Our target is a member of the WXG100 family, small helical proteins exported by bacterial type VII secretion systems. Its binding site is a long, mostly hydrophobic face formed by helices, with charged residues along the edges.

The target sequence: MGQVHATQEQLNAMAQRCEDTGQSIARGMAHLLDRIQSLGGAGFQGTANNALQDVSVQLNDGLTKIINALDELAGKMSNASKQYGQHDEDAAQEIRSAAASTGDSSVISILRG

We begin with a 72-residue minibinder of two helices: SEERLRRKLALIQAFLDASDPEFRGLFREALDASDSGSDEGLERFLRAVQALIDAMDSFERRLAVAIEALEQ

This is the structural model for those sequences.
């Protein structure tokens, strides 16, 4: 009982860590994108303005991908925490929760980080 | 098993912890380069931004691996 509670707390804490990481990256990105807009308004020539616009698009695309991945990871951790809290005595409920939240029940190897 | 899950979480936590100083440094370098206002400064700025874009792409791929690791 105590170990299940500690695992739930760890999973919830990690979901929050994912959200905090995303907010930190988004805050730095907002600052950088504002600086790029200021540079673009400074009268640079067309080639330099094209480069600034290109990197802005790439930065926004990368941020979107990162936020979506962090949100998905946080969601999987939160759903796993709920499964531990309910001690799903019925295997069907655990399978249903995993299928609804993750989309897959595939076997996953250790993270290659 | 619960122990395997805890090891995965520890690896993901270490990965997220390492990303904080990495991104902070990359943002700082790009912002510092942008302050020069010269043609040389613009070139440094675009290189610093490209390094940031590359790091973001690598980070997103590592997140995808973490997501798969949690899918059972």
């Amino acid at each position: 009982m105590g170990q299940v509670h500690a695992t739930q707390e760890q999973l919830n804490a990690m979901a929050q860590r994912c959200e905090d990481t995303g907010q930190s990256i988004a805050r730095g990105m907002a600052h950088l994108l504002d600086r790029i807009q200021s540079l673009g308004g400074a009268g640079f020539q067309g080639t330099a303005n094209n480069a600034l616009q290109d990197v802005s698009v790439q930065l926004n695309d990368g941020l979107t991908k990162i936020i979506n991945a962090l949100d998905e990871l946080a969601g999987k951790m939160s759903n796993a925490s709920k499964q531990y809290g309910q001690h799903d005595e019925d295997a069907a409920q655990e399978i249903r929760s995993a299928a609804a939240s993750t989309g897959d029940s595939s076997v996953i190897s250790i993270l290659r980080g | 098993s619960e122990e395997r899950l805890r090891r995965k979480l520890a690896l993901i936590q270490a990965f997220l912890d390492a990303s904080d100083p990495e991104f902070r440094g990359l943002f700082r370098e790009a912002l510092d380069a942008s302050d020069s206002g010269s043609d040389e400064g613009l070139e440094r700025f675009l290189r610093a931004v490209q390094a940031l874009i590359d790091a973001m792409d690598s980070f997103e791929r590592r997140l995808a691996v973490a997501i798969e690791a949690l899918e059972q």

All the structures and effects we discuss come from computation, with no experiment behind them. Each candidate is built on the best design so far, which we call the template, and compared with it.

## Candidate 1: positions 34 and 67

We replace S with D at binder position 34, and I with E at position 67. In the first helix, S34 hydrogen-bonds to target R35. In the second, I67 rests against target A69, E72, L73 and K76.

On assessment, this binder is predicted to underperform the template by a wide margin. It has no reliable pose, so we cannot read its contacts. An acid beside target E72 may be repelled, but either replacement could be responsible.

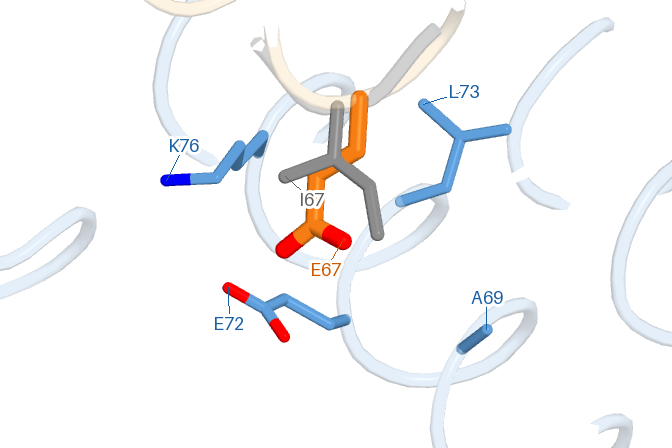
I to E at position 67, overlaid on the earlier pose near target A69, E72, L73 and K76, with the old side chain gray, the new one orange and target residues blue. The close-ups each come from a single predicted structure, whose polar contacts are dashed; the text goes by what most predictions agree on, which may be fewer bonds.

## Candidate 2: position 2

Next is E to P at position 2, at the start of the first helix, where the glutamate hydrogen-bonds to target T7.

Predicted binding goes up, and this becomes the template. The proline only grazes target Q3 and Y84, so contacts do not explain the gain. Proline often suits the first turn of a helix, which may help here.

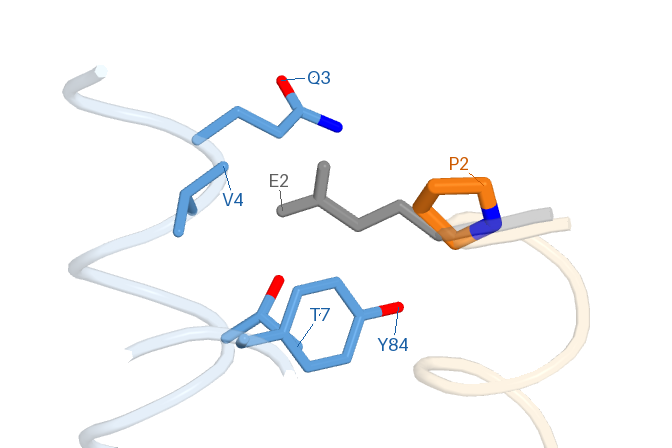
E to P at position 2, with target Q3, V4, T7 and Y84.

## Candidate 3: positions 27 and 56

Here we have F to M at position 27 and M to L at position 56. Binder F27 lies against target I25, G28, M29 and L32, while M56, on the second helix, meets target M29, G62, L63 and I66.

Against the template, this candidate loses on predicted affinity. M27 keeps only target I25 and G28, and L56 only target M29 and G62. Both are still hydrophobic, so poorer filling is the likely problem, though we cannot divide the blame.

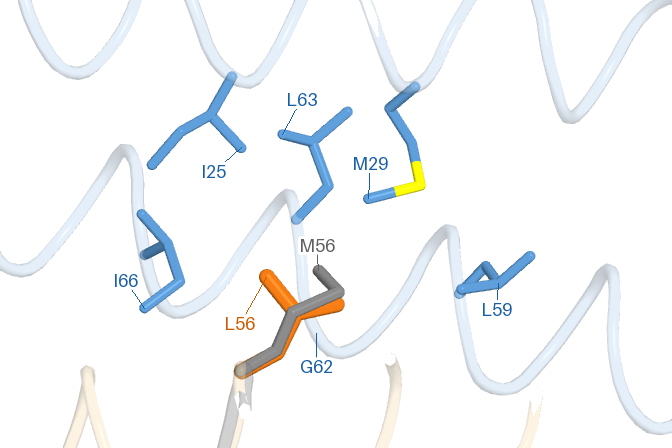
M to L at position 56, with target I25, M29, G62, L63 and I66.

## Candidate 4: positions 31 and 56

We take L to E at position 31 and M to Y at position 56. Binder L31 sits against target H31, L32 and R35, and M56 occupies the patch around target G62.

The pair weakens predicted binding. E31 hydrogen-bonds to target H31 and forms a salt bridge with R35, but gives up L32. Y56 reaches target I25 and loses L63, while binder F27 and F59 both lose I25. Perhaps the tyrosine crowds its neighbours, or the polar contacts fail to repay the lost packing.

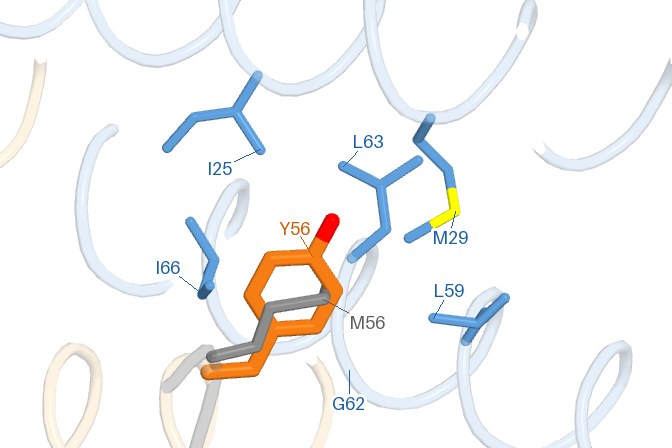
M to Y at position 56, with target I25, M29, G62, L63 and I66.

## Candidate 5: positions 6 and 17

Now we try R to Q at position 6 and D to L at position 17, both in the first helix. In the template, R6 only brushes target A6, T7 and Q10, while D17 forms a salt bridge with target R17.

This binder is expected to underperform the template. Q6 just skims target Q10, and L17 leans on the arginine without balancing its charge. The missing salt bridge is a plausible cause, although neither replacement is tested alone.

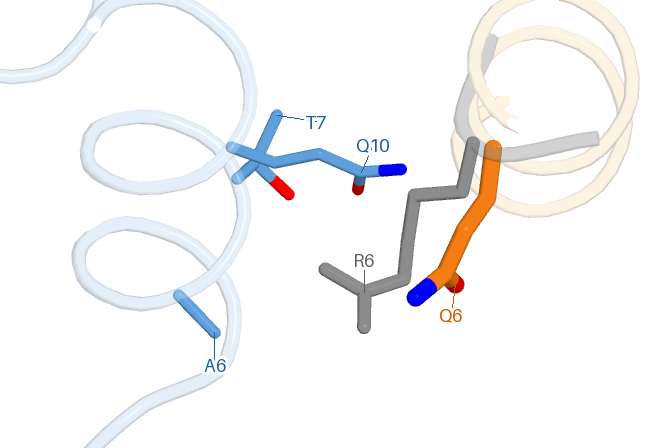
R to Q at position 6, with target A6, T7 and Q10.

## Candidate 6: positions 27 and 45

These replacements are F to Q at position 27 and F to Y at position 45. Binder F27 covers the target from I25 to L32, and F45, in the second helix, nestles among target L32, I36, L39 and L52.

Computed binding falls sharply. Q27 lets go of target I25 and M29, and Y45 loses target L32. Each brings a polar group into hydrophobic surroundings, where shedding water is probably costly.

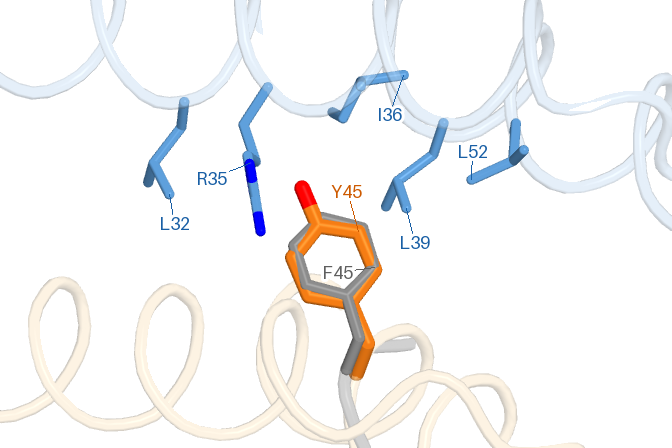
F to Y at position 45, with target L32, R35, I36, L39 and L52.

## Candidate 7: position 27

We make a single replacement, F to W at position 27, where the phenyl ring contacts target I25, G28, M29 and L32.

Against the template, the candidate loses heavily on predicted affinity. Tryptophan keeps the other contacts but misses L32, and the salt bridge from binder D20 to target R17 disappears. Like methionine and glutamine, it covers less of this patch, suggesting that the particular shape of phenylalanine matters.

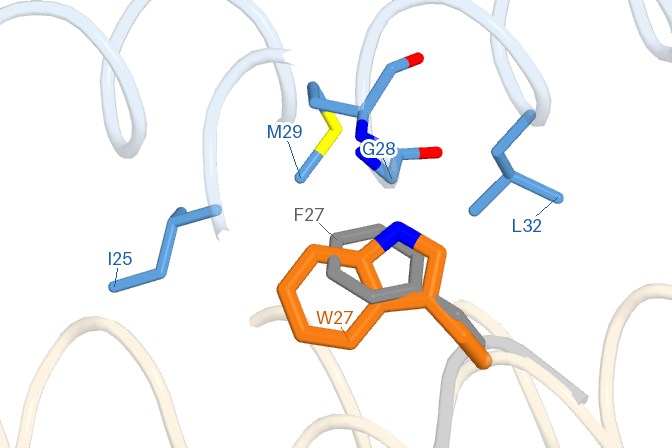
F to W at position 27, with target I25, G28, M29 and L32.

## Candidate 8: position 16

Consider L to W at position 16, midway along the first helix. The leucine packs against target R17, with a backbone hydrogen bond between the two.

The replacement greatly weakens predicted binding, and no dependable pose emerges. The large ring may simply not fit between the helices, though without a pose that remains a guess.

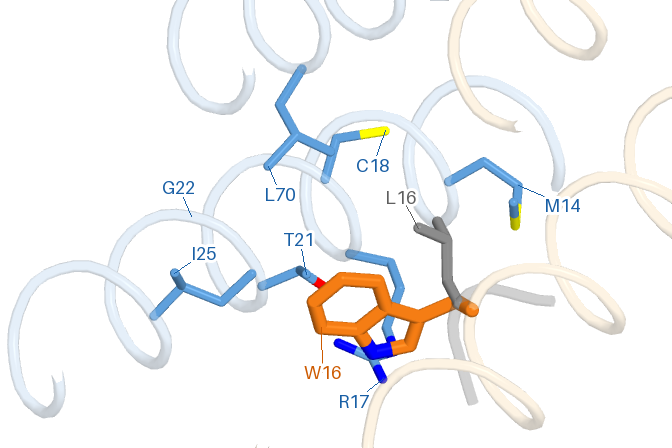
L to W at position 16, overlaid on the earlier pose near target M14, R17, C18, T21 and I25.

## Candidate 9: position 53

We turn to I to E at position 53. This isoleucine, in the middle of the second helix, touches target V55, Q58 and L59.

The resulting binder is predicted to fall far short of the template. Glutamate retains only the polar Q58 and abandons both hydrophobic partners. It probably pays for carrying an unpaired charge into a greasy surface.

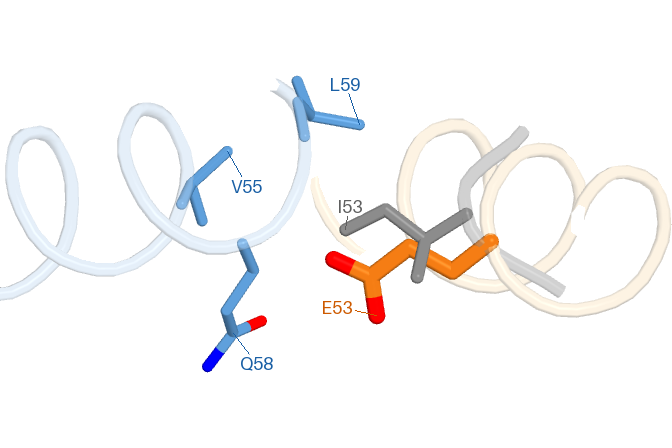
I to E at position 53, with target V55, Q58 and L59.

## Candidate 10: position 63

Further along that helix, we try L to I at position 63, where the leucine sits against target A69 and L70.

Modelled binding stays about level, so we keep the template. Isoleucine holds both contacts and adds target L73, while binder I67 loses target A69 and binder L70 loses target L73. A hydrophobic side chain of the same size seems merely to redistribute the packing.

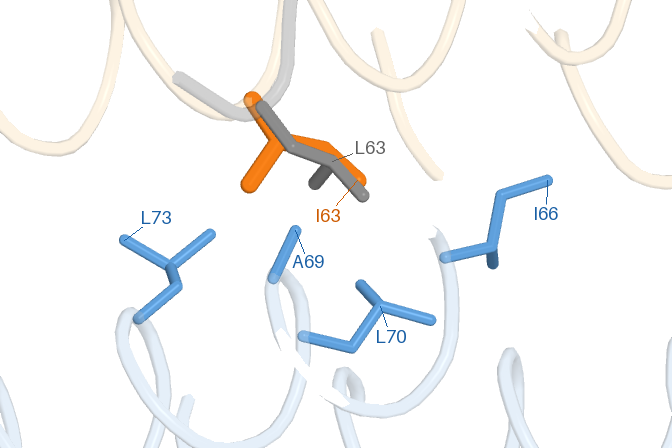
L to I at position 63, with target I66, A69, L70 and L73.

## Candidate 11: position 67

This time it is I to K at position 67. The isoleucine lies against target A69, E72, L73 and K76.

Against the template, the candidate wins on predicted affinity, and we carry it forward. Lysine trades that packing for a salt bridge with target E72, and binder E71 no longer sits close to that same acid. This edge of the site appears to favor positive charge, which would also fit the poor showing of the candidate with glutamate here.

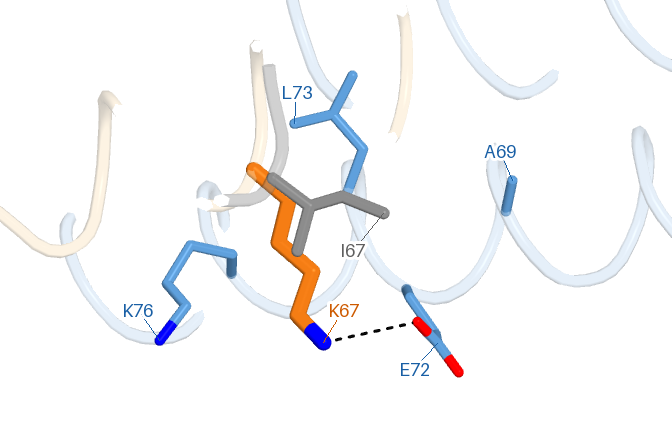
I to K at position 67, with target A69, E72, L73 and K76.

## Candidate 12: position 5

Back in the first helix, we replace L with R at position 5. The leucine rests on the ring of target Y84.

Arginine weakens predicted binding considerably. It makes only glancing contact with target T7 and Y84. The likely lesson is that this end of the interface relies on compact hydrophobic packing, which a long, charged side chain does not supply.

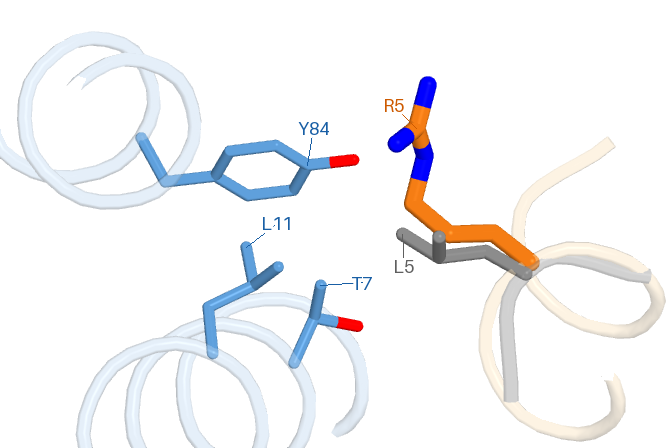
L to R at position 5, with target T7, L11 and Y84.

## Candidate 13: position 63

Our next replacement is L to R at position 63, whose leucine contacts target A69 and L70.

This binder is computed to perform far worse than the template. Arginine keeps A69 and forms a salt bridge with target E72, but loses target L70. Binder I53, M56 and F59 also each lose a contact. Since isoleucine is tolerated, the position probably needs hydrophobic packing that a salt bridge cannot replace.

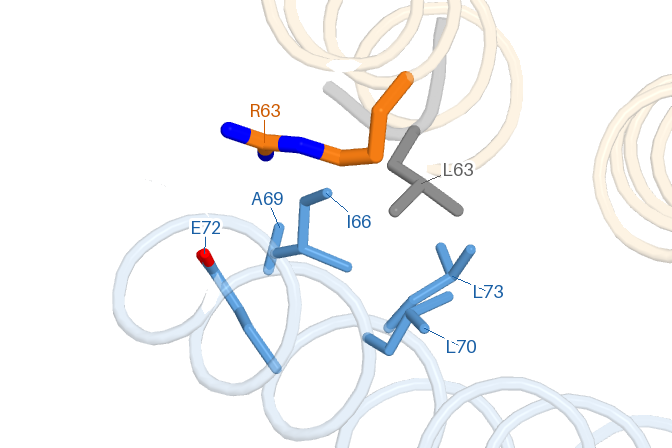
L to R at position 63, with target I66, A69, L70, E72 and L73.

## Candidate 14: position 71

Near the end of the binder, we try E to D at position 71. The glutamate lies along target K76 and forms a salt bridge with it.

Predicted binding is essentially flat, and the template stays. The shorter aspartate loses the packing but preserves the salt bridge, so charge seems to matter more than length.

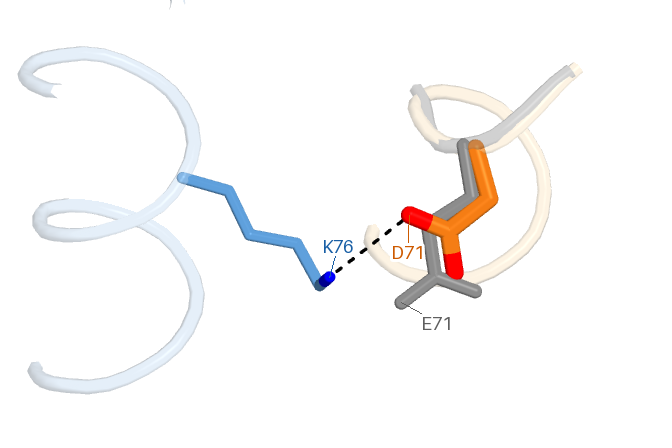
E to D at position 71, with target K76.

## Candidate 15: position 56

Now comes M to Q at position 56, where methionine touches target M29, G62, L63 and I66.

Against the template, this candidate loses by a large margin on expected affinity. Glutamine loses target M29 and keeps the rest. It is close to methionine in size, so its polar amide is the likely liability. Leucine and tyrosine each missed part of this patch too, suggesting that it suits a flexible, nonpolar chain.

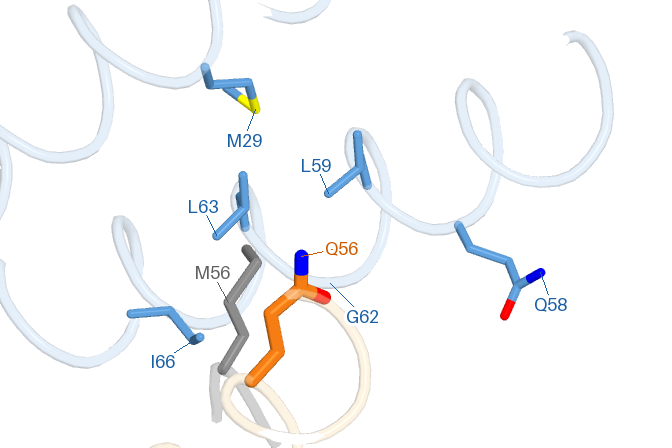
M to Q at position 56, with target M29, G62, L63 and I66.

## Candidate 16: position 46

We replace L with N at position 46, early in the second helix, where the leucine contacts target A51 and V55.

The replacement leaves predicted binding about unchanged, and we do not adopt it. Asparagine makes no lasting contact with the target, and binder L42 and F45 lose some packing as well. The contacts do not explain this tolerance, although position 46 may be peripheral enough to let a polar group face water.

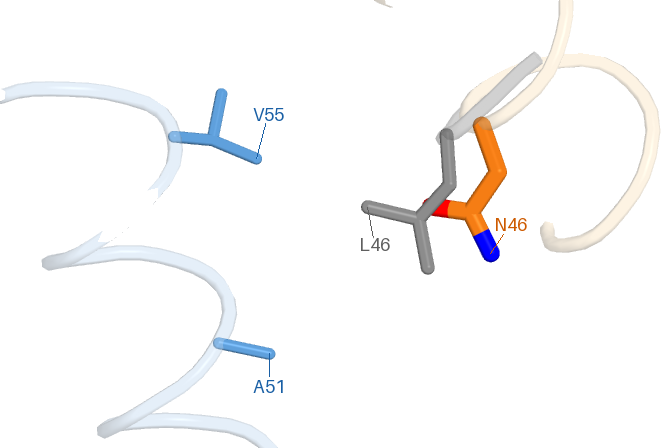
L to N at position 46, with target A51 and V55.

## Candidate 17: positions 31 and 70

Here we replace L with M at both position 31 and position 70. Binder L31 meets target H31, L32 and R35, and binder L70 meets target L73 and M77.

This binder is predicted to outperform the template, and takes its place. M31 keeps the same partners, while M70 retains only target M77, so the contacts offer no clear explanation. Flexible methionines may settle more comfortably, but we cannot credit either one separately.

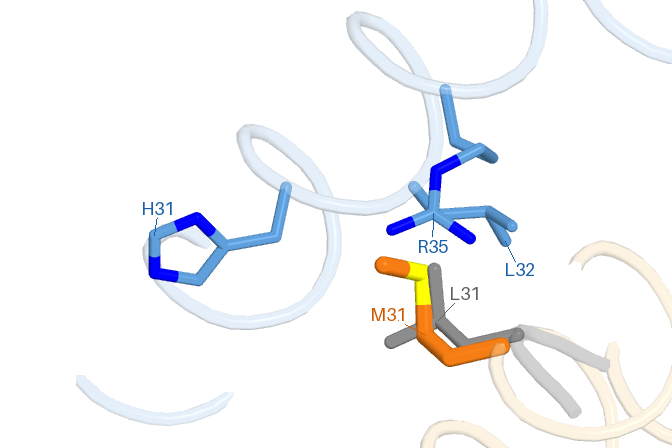
L to M at position 31, with target H31, L32 and R35.

## What the target asks of a binder

That last candidate is our best design overall: SPERLRRKLALIQAFLDASDPEFRGLFREAMDASDSGSDEGLERFLRAVQALIDAMDSFERRLAVAKEAMEQ

It carries E to P at position 2, L to M at positions 31 and 70, and I to K at position 67. Its modelled interface is confident, and its predicted binding is far better than that of the starting design.

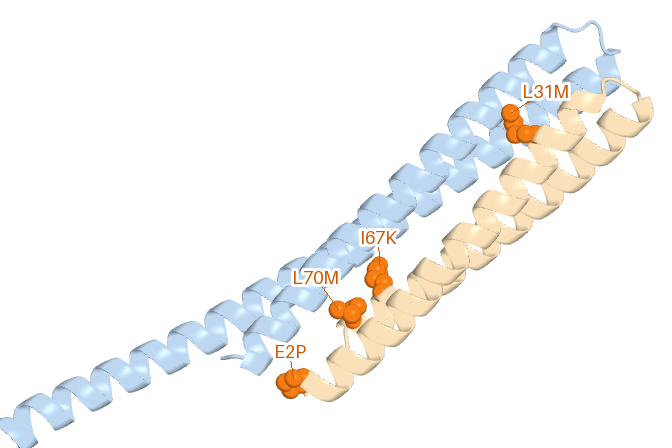
The final complex, with the target pale blue, the binder pale orange and the side chains that differ from the start as orange spheres.

The predictions favor a closely fitted hydrophobic strip along both binder helices. Single replacements make the clearest case for leucine at positions 5 and 16, phenylalanine at 27, isoleucine at 53, methionine at 56, and leucine or isoleucine at 63. Phenylalanine at 45 and the methionines at 31 and 70 extend that strip, although their evidence comes only from paired replacements.

At the edges, the predictions favor complementary charges: lysine at binder position 67 for target E72, and either acid at 71 for target K76. The model also pairs binder D17 and D20 with target R17, and binder D35 with target R35. Proline suits position 2, and position 46 tolerates asparagine.

They argue against tryptophan at 16 or 27, charge at 5, 53 or 63, and a polar side chain at 56. For this target, a salt bridge looks worthwhile at the rim, provided the hydrophobic centre stays intact.